The target was a DUF302 domain-containing protein, with this sequence: MSYYFTKTIEANFEDAIEKVTQALKSEGFGVLTEIDVKETLKKKLDVDFKKYKILGACNPPYAYKALQAEDKIGTMLPCNVIVIEQEENKIEVAAVDPVASMQAIKNESLSPIAGEIQAKLRKVIDSL

The starting binder was a nanobody (VHH), with this sequence: QVQLVESGGGSVQAGGSLRLSCVASGDTFFIRAMGWFRQAPGKEREGVAALHRLSGDTYYADSVKGRFTVSLDNAKNTVYLQMNSLKPEDTALYYCAAITVYSSKVLKPEKYDYWGQGTQVTVSA

Here is the predicted structure of the unmutated complex.
């Protein structure tokens, strides 16, 4: 297993983002940040890149609990969910596995919080 | 639940200006876009202008491009519609609306979950 959950869906890029943000909302995640990687690379480096968007997803009650337990956890927040056009009408959506990403943190108070967020993000991906 | 309250409507002569405001309250955390819609008597509700909250991208109906400007004050949860060079055909009930899911079709009223009660704009010849 890796540091993310993933699923490929048959959709155009914009419709995939609509589905992802609906699935995130149903599990209590709002989107706090977004990065259009294709647009950013074109502006900064004048290179063409595939459609790729990074969504910074936040579930506020769990983010609050995590920050209370480990104030430097903000270096790993918000939880990123990415949307990638791998081919025309083939969109891969991946969400971070917080249990895997937080292995370096030696703080047992985070384990149940990370496990609950992991379950929610898995459900988001599986529902697509 | 999101509540939307419009203000700033009124009567002006053609060529005049008005600025509409819409304050959002309640569960505003999930709002992805806000927009302005209008409905004249006997006509369908139509999109006027909209804004994606995070990217700041704006969208305008062709009939208002260059005359209307949508903007957002995130600190106040308030979206504005600056309406310049008003014409009698701009006369309508203007609604504020919000959507909590991403959509590229932000001028389509069927995409919106929450609506205000509307504010009347009347433009006389």

Both chains are numbered sequentially, without an antibody numbering scheme. The target site ran along a helix from Glu14 to Lys25, through a loop at Gly28 and Phe29, and into a strand from Gly30 to Glu34, with Lys53, Leu55, Cys58 and Pro60 nearby. The binder's CDR3 lay against the helix, CDR1 covered the loop and the start of the strand, and CDR2 continued along that strand.

All structures and changes in binding were computed, not measured. Each round edited the best design so far, called the parent.

Round 1 made Thr28Ile and Arg32Gln in CDR1, and predicted affinity decreased. Binder position 28 had no stable contact with either side chain. Arg32 had rested on target Val31 and formed a salt bridge with Glu34, whereas the neutral glutamine only grazed Val31. Losing that charge pair may have mattered in this parent, though CDR3's hydrogen bonds also rearranged.

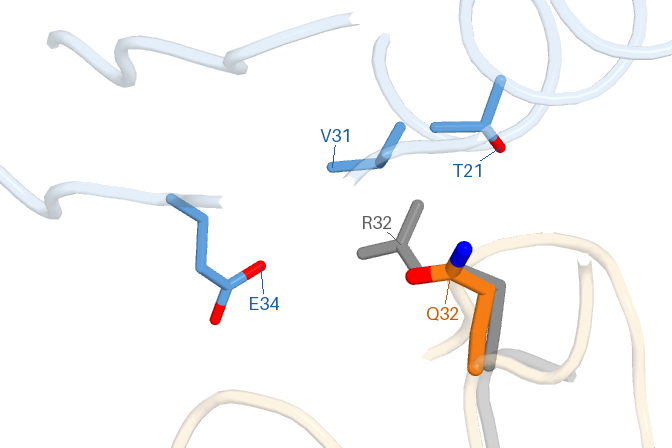
Arg32Gln near target Thr21, Val31 and Glu34, with the old side chain gray, the new one orange and target residues blue. Each close-up shows one of several predicted models, with close polar atoms joined by dashes; a bond that most other predictions lack is treated as absent in the text.

Round 2 combined Phe29Ile, Leu54Arg and Ser103Pro, one edit in each CDR, and gave a much poorer predicted binder. In the parent, binder Phe29 had lain against target Gly30, Leu32, Cys58 and Pro60, and Leu54 along Val31 to Glu34, while Ser103 had no lasting contact. The variant could not be placed reliably. Disturbing two hydrophobic contacts at once was a plausible cause.

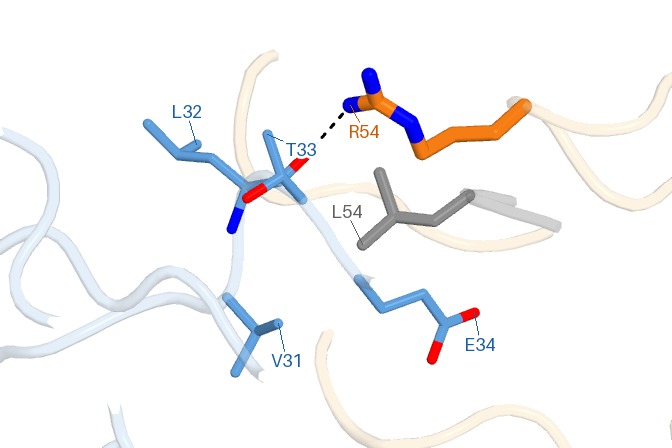
Leu54Arg beside target Val31, Leu32, Thr33 and Glu34.

In round 3, Phe29Asp in CDR1 and Thr100Ser in CDR3 were together expected to hurt. The aspartate only brushed target Leu32, probably because a small, charged group suited the phenyl ring's nonpolar patch badly. Ser100 kept the hydrogen bond to target Lys25 but lost threonine's packing there. The binder shifted, and its Phe30 moved over to target Leu32 and Pro60.

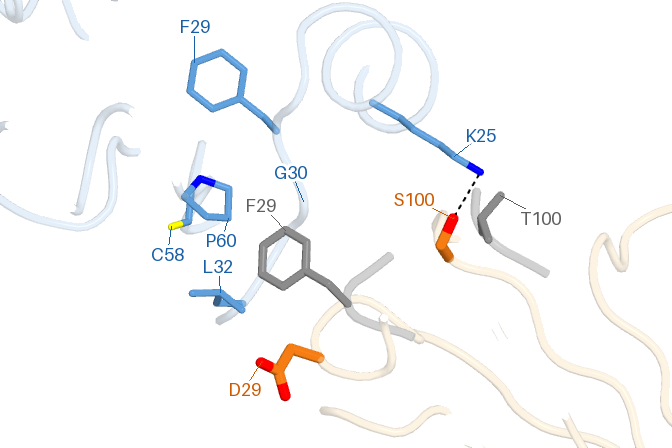
Phe29Asp and Thr100Ser with target Lys25, Phe29, Gly30, Leu32, Cys58 and Pro60.

Round 4 introduced Phe30Leu, Thr100Gln and Val101His, and predicted affinity fell. Binder Phe30 had covered target Lys25 and Gly28 to Gly30, a surface that leucine hardly reached, and the neighboring binder Phe29 lost target Leu32 and Cys58. In CDR3, Gln100 preserved the contacts with target Lys25, and His101 added Glu18 and Thr21 to valine's contact with Gln22. Weaker CDR1 packing therefore seemed the likelier cost.

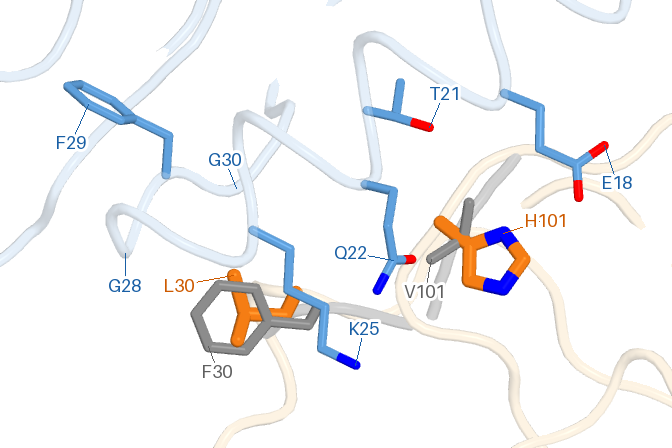
Phe30Leu and Val101His with target Glu18, Thr21, Gln22, Lys25, Gly28, Phe29 and Gly30.

Round 5 paired Phe30Ser with Leu54Arg, and predicted affinity dropped sharply. No dependable model of the complex emerged. Serine removed the ring from the target loop, and arginine put a long, charged chain where leucine had fitted the strand. Either could have been responsible.

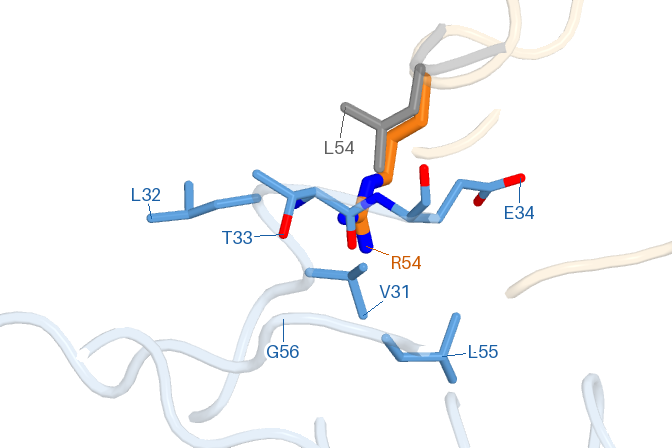
Leu54Arg, with the variant laid onto the parent's pose, beside target Val31 to Glu34, Leu55 and Gly56.

Round 6 brought Phe30Tyr, Tyr102Ile and Ser104Phe, giving a better predicted binder that became the parent. Tyr30 kept the ring's contacts and added a hydrogen bond to the backbone of target Gly28. In CDR3, Ile102 gave up target Glu14 but retained Ile17 and Thr21, including a backbone hydrogen bond to the latter. Phe104 covered both Glu14 and Ile17, where serine had reached only Glu14. Fuller burial of Ile17 and the new hydrogen bond may both have helped. Meanwhile, binder Arg32 traded its Glu34 salt bridge for a hydrogen bond to the target Val31 backbone.

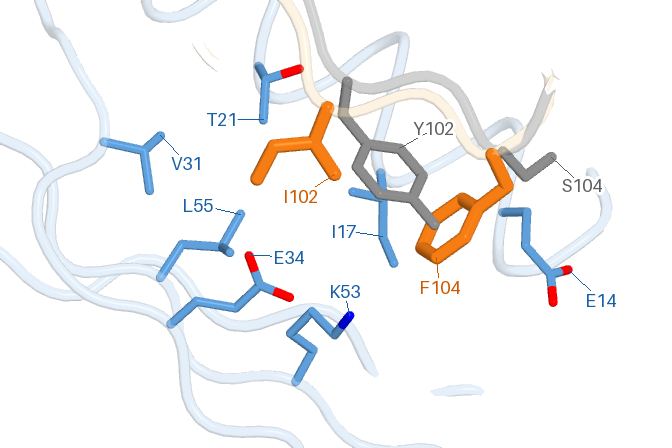
Tyr102Ile and Ser104Phe with target Glu14, Ile17, Thr21, Val31, Glu34, Lys53 and Leu55.

With His52Arg in CDR2 and Ile99Leu in CDR3, predicted affinity rose in round 7, and both edits were carried forward. His52 had made no consistent contact, but the longer, positive arginine formed a salt bridge with target Glu34. This probably outweighed its closeness to the like-charged target Lys53. Binder position 99 had no persistent contact before or after, although an indirect contribution remained possible.

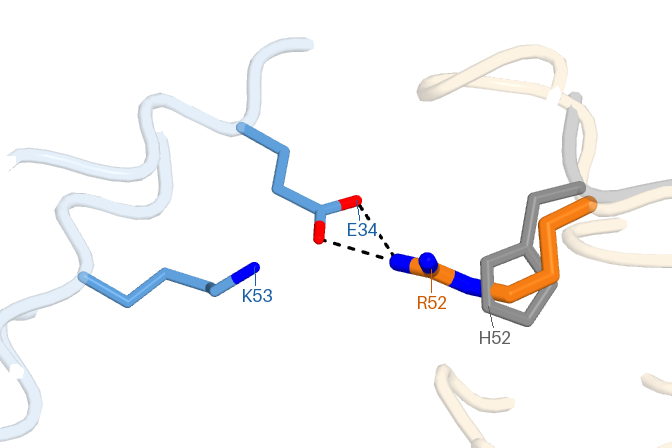
His52Arg with target Glu34 and Lys53.

Round 8 tested Leu54Gln and Lys111Arg, which were predicted to be very harmful. Gln54 made a hydrogen bond to the backbone of target Leu32 but lost leucine's packing against Val31 and Thr33. In CDR3, Lys111 had formed a salt bridge with target Glu18, whereas arginine scarcely met that residue. Keeping the charge had not kept the interaction, perhaps because the two side chains differ in reach and shape.

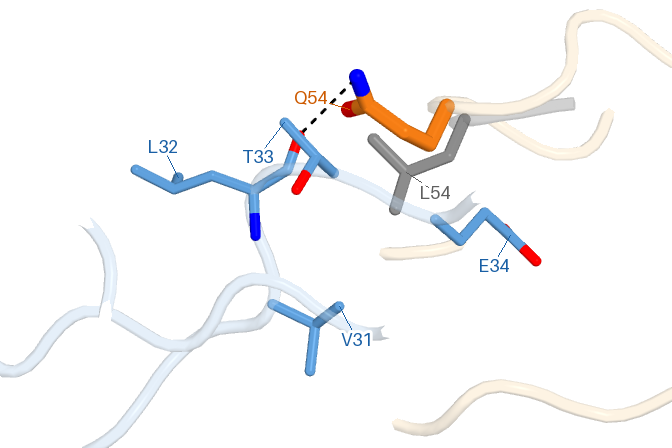
Leu54Gln against target Val31, Leu32, Thr33 and Glu34.

Round 9 made Tyr30Arg and Ser103Arg, and the result was a far poorer predicted binder. Arg30 retained none of tyrosine's contacts with the target loop. Ser103, which by now formed a hydrogen bond with target Glu18, gave way to an arginine that skimmed Glu108, Ser111 and Pro112 elsewhere on the target. The binder had adopted a different pose, suggesting that the original site accommodated this pair badly.

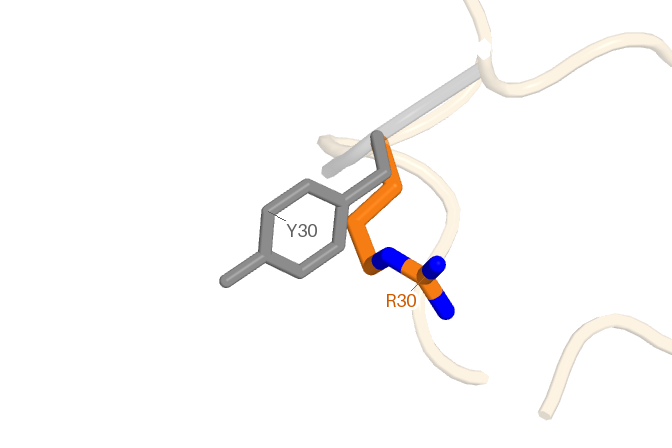
Tyr30Arg, with the parent laid onto the new pose and no target residue close enough to draw.

In round 10, Phe29Trp and Phe104Ile lowered predicted affinity. Trp29 occupied the same target patch as phenylalanine and reached Cys58, which this parent did not. Ile104 stayed on target Glu14 but lost Ile17. Uncovering that hydrophobic residue was the more evident cost, though the bulkier tryptophan might also have contributed.

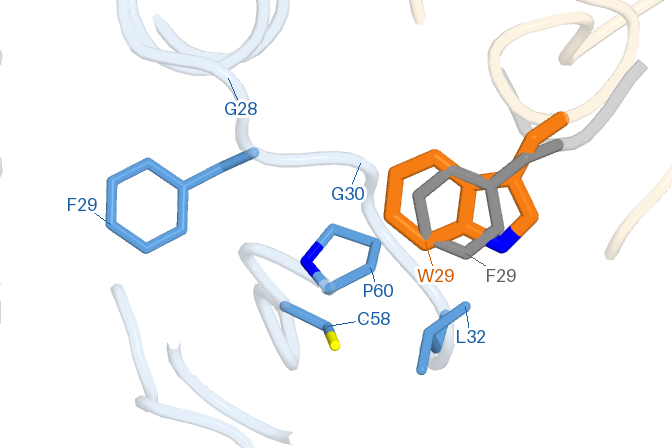
Phe29Trp with target Gly28, Phe29, Gly30, Leu32, Cys58 and Pro60.

Round 11 joined Phe29Arg, Val101Tyr and Phe104Arg, and predicted affinity fell steeply. The variant's position on the target was uncertain. Charged chains had replaced the rings on target Leu32 and Ile17, and a large ring had replaced the compact valine on Thr21 and Gln22. Any of these could have spoiled the fit.

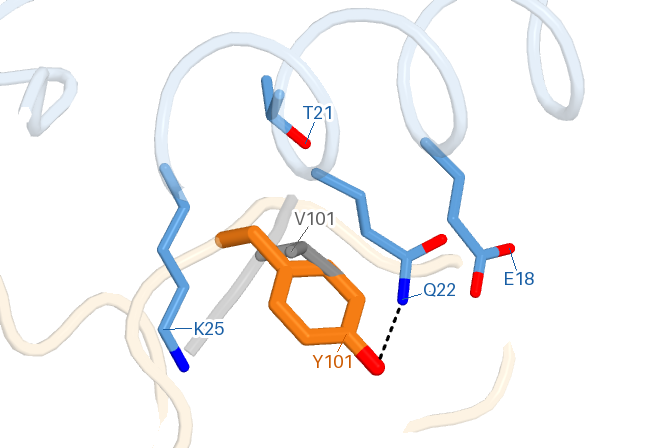
Val101Tyr near target Glu18, Thr21, Gln22 and Lys25.

The edits of round 12, Arg32Ser, Ser55Gly and Val101Leu, were predicted to be harmful. Ser32, presumably too short, lost arginine's hydrogen bond to the target Val31 backbone. In CDR2, Gly55 gave up a slight contact with target Glu34 and may have loosened the loop. Leu101 touched target Thr21 and Gln22 as valine had, offering no visible compensation.

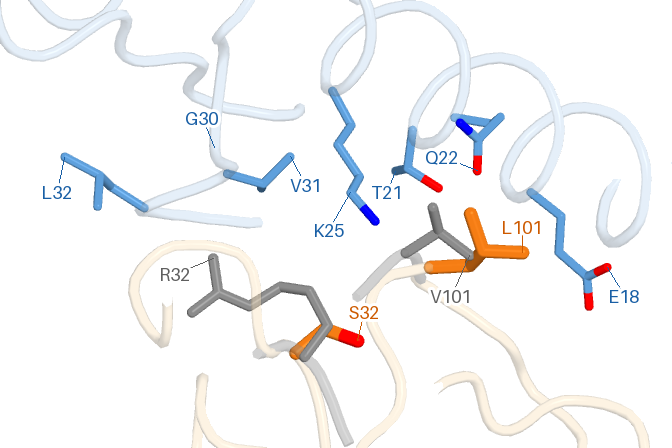
Val101Leu and Arg32Ser with target Glu18, Thr21, Gln22, Lys25, Gly30, Val31 and Leu32.

Round 13 applied Tyr30Val and Ser55Arg, and predicted affinity decreased. Valine lost all of tyrosine's contacts with the target loop, and binder Phe29 slipped off target Gly30. Arg55 lay against target Glu34 and formed a salt bridge with Glu39, while binder Asp113 paired with target Lys25. These new charge pairs apparently could not make up for the missing ring.

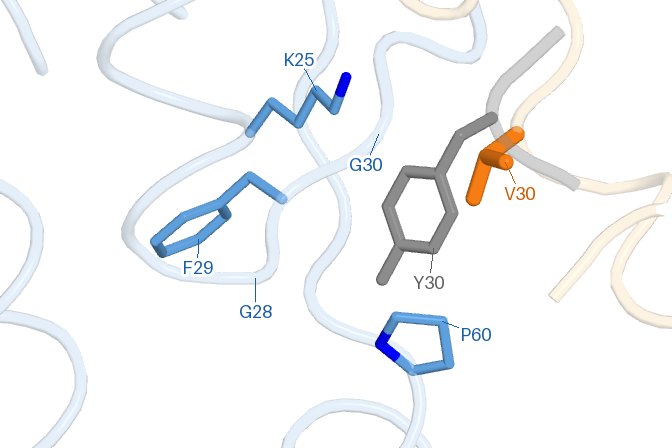
Tyr30Val near target Lys25, Gly28, Phe29, Gly30 and Pro60.

Round 14 combined Arg32Gln with Ser55Thr. Predicted affinity increased, and this variant became the parent. Gln32 kept the hydrogen bond to the target Val31 backbone, and Thr55 grazed Glu34 as serine had, so the contacts did not explain the gain. Unlike in round 1, however, Arg32 had no salt bridge to lose, since binder Arg52 now engaged target Glu34. That may be why the same edit could belong to a loss in one parent and a gain in another.

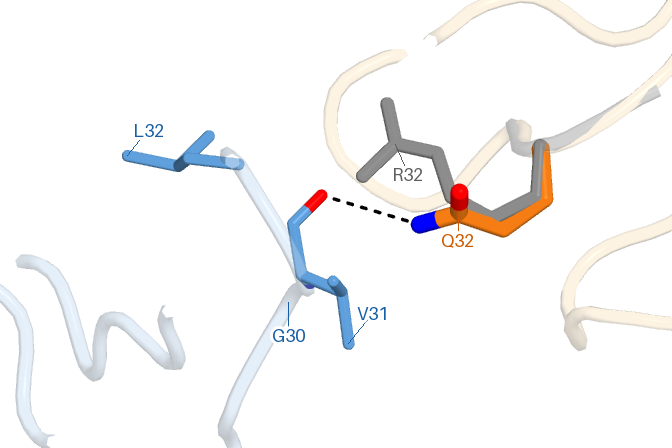
Arg32Gln beside target Gly30, Val31 and Leu32.

Val101Gln and Phe104Tyr, in round 15, were expected to hurt. Valine had sat snugly against target Glu18, Thr21 and Gln22, but glutamine met them only lightly. Tyr104 kept the ring on target Glu14 and Ile17 and added a hydrogen bond to Lys53. Looser packing on the helix probably outweighed that bond, although burying the hydroxyl could have carried its own cost.

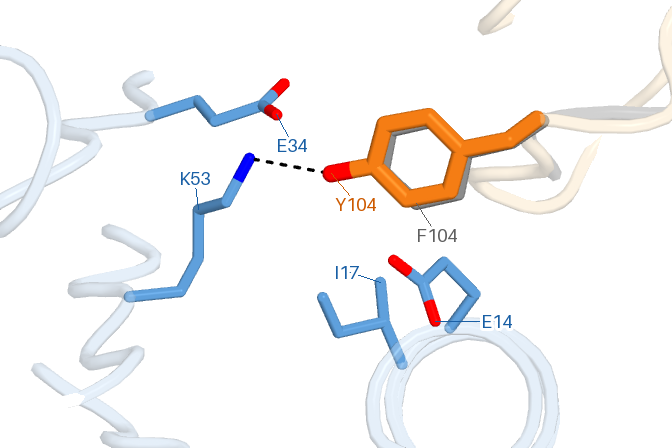
Phe104Tyr with target Glu14, Ile17, Glu34 and Lys53.

Round 16 restored three starting residues through Tyr30Phe, Thr55Ser and Ile102Tyr, and predicted affinity decreased greatly. Phe30 still covered the target loop but could not hydrogen-bond to Gly28, and Ser55 changed little. Tyr102 lost isoleucine's contact with target Val31 and formed hydrogen bonds with Glu34 and Lys53, while binder Arg52 lost its Glu34 salt bridge. The tyrosine may have competed with the arginine for that carboxylate.

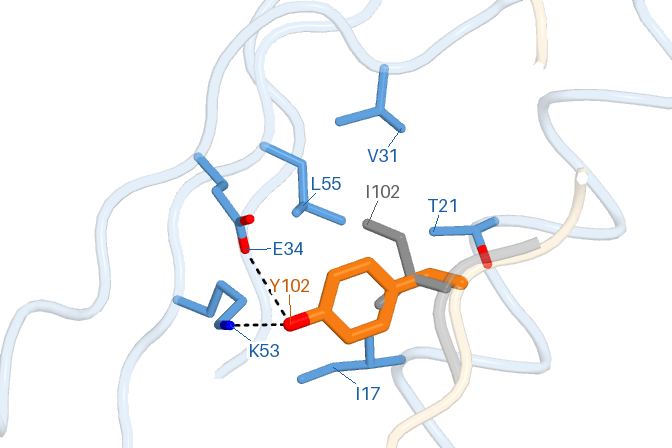
Ile102Tyr with target Ile17, Thr21, Val31, Glu34, Lys53 and Leu55.

Round 17 made Arg52Glu and Thr100Asn, yielding a much poorer predicted binder. No trustworthy pose was found. Glu52 would have faced target Glu34 with a like charge, probably turning attraction into repulsion. Asparagine may also have disturbed threonine's hydrogen bond and packing with target Lys25.

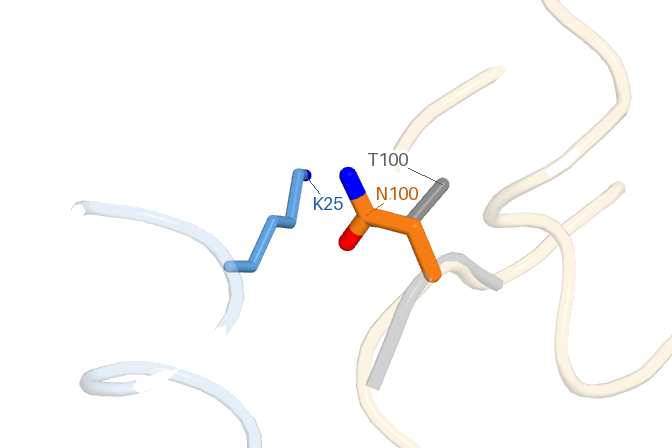
Thr100Asn near target Lys25, with the variant laid onto the parent's pose.

The best design came from round 14 and carried Phe30Tyr, Arg32Gln, His52Arg, Ser55Thr, Ile99Leu, Tyr102Ile and Ser104Phe. It was a far better predicted binder than the start, with a confidently modelled interface and this sequence: QVQLVESGGGSVQAGGSLRLSCVASGDTFYIQAMGWFRQAPGKEREGVAALRRLTGDTYYADSVKGRFTVSLDNAKNTVYLQMNSLKPEDTALYYCAALTVISFKVLKPEKYDYWGQGTQVTVSA

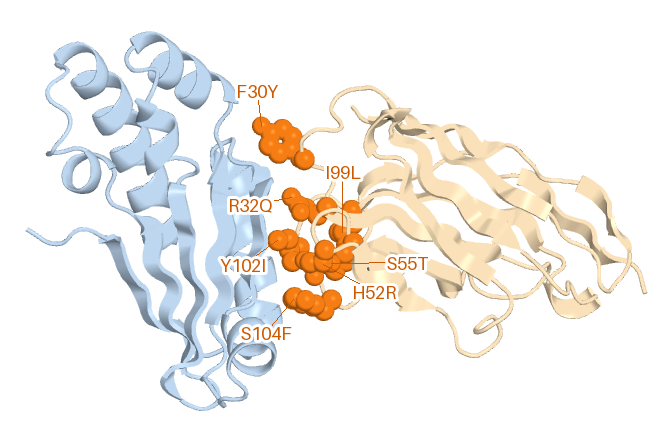
The whole final complex, with the target pale blue, the binder pale orange and side chains that differ from the start as orange spheres.

Because edits always came in groups, the preference at each position remains an inference. In CDR1, the predictions favored two aromatic rings: binder Phe29 on the target patch around Leu32 and Pro60, and Tyr30 on the loop, hydrogen-bonded to Gly28. Binder Gln32 supplied a neutral hydrogen bond to the target Val31 backbone. In CDR2, they favored hydrophobic Leu54 along the strand and positive Arg52 opposite target Glu34, with a small threonine at 55.

On the target helix, the predictions favored compact Val101 and Ile102 around Thr21, and the ring of Phe104 over Ile17. Polar binder residues completed the interface, with Thr100 meeting target Lys25, and Ser103 and Lys111 meeting Glu18. The predictions argued against small or charged replacements for the rings, polar or charged side chains at binder position 54, a negative charge at 52, and extra hydrogen bonds or salt bridges gained at the expense of close packing.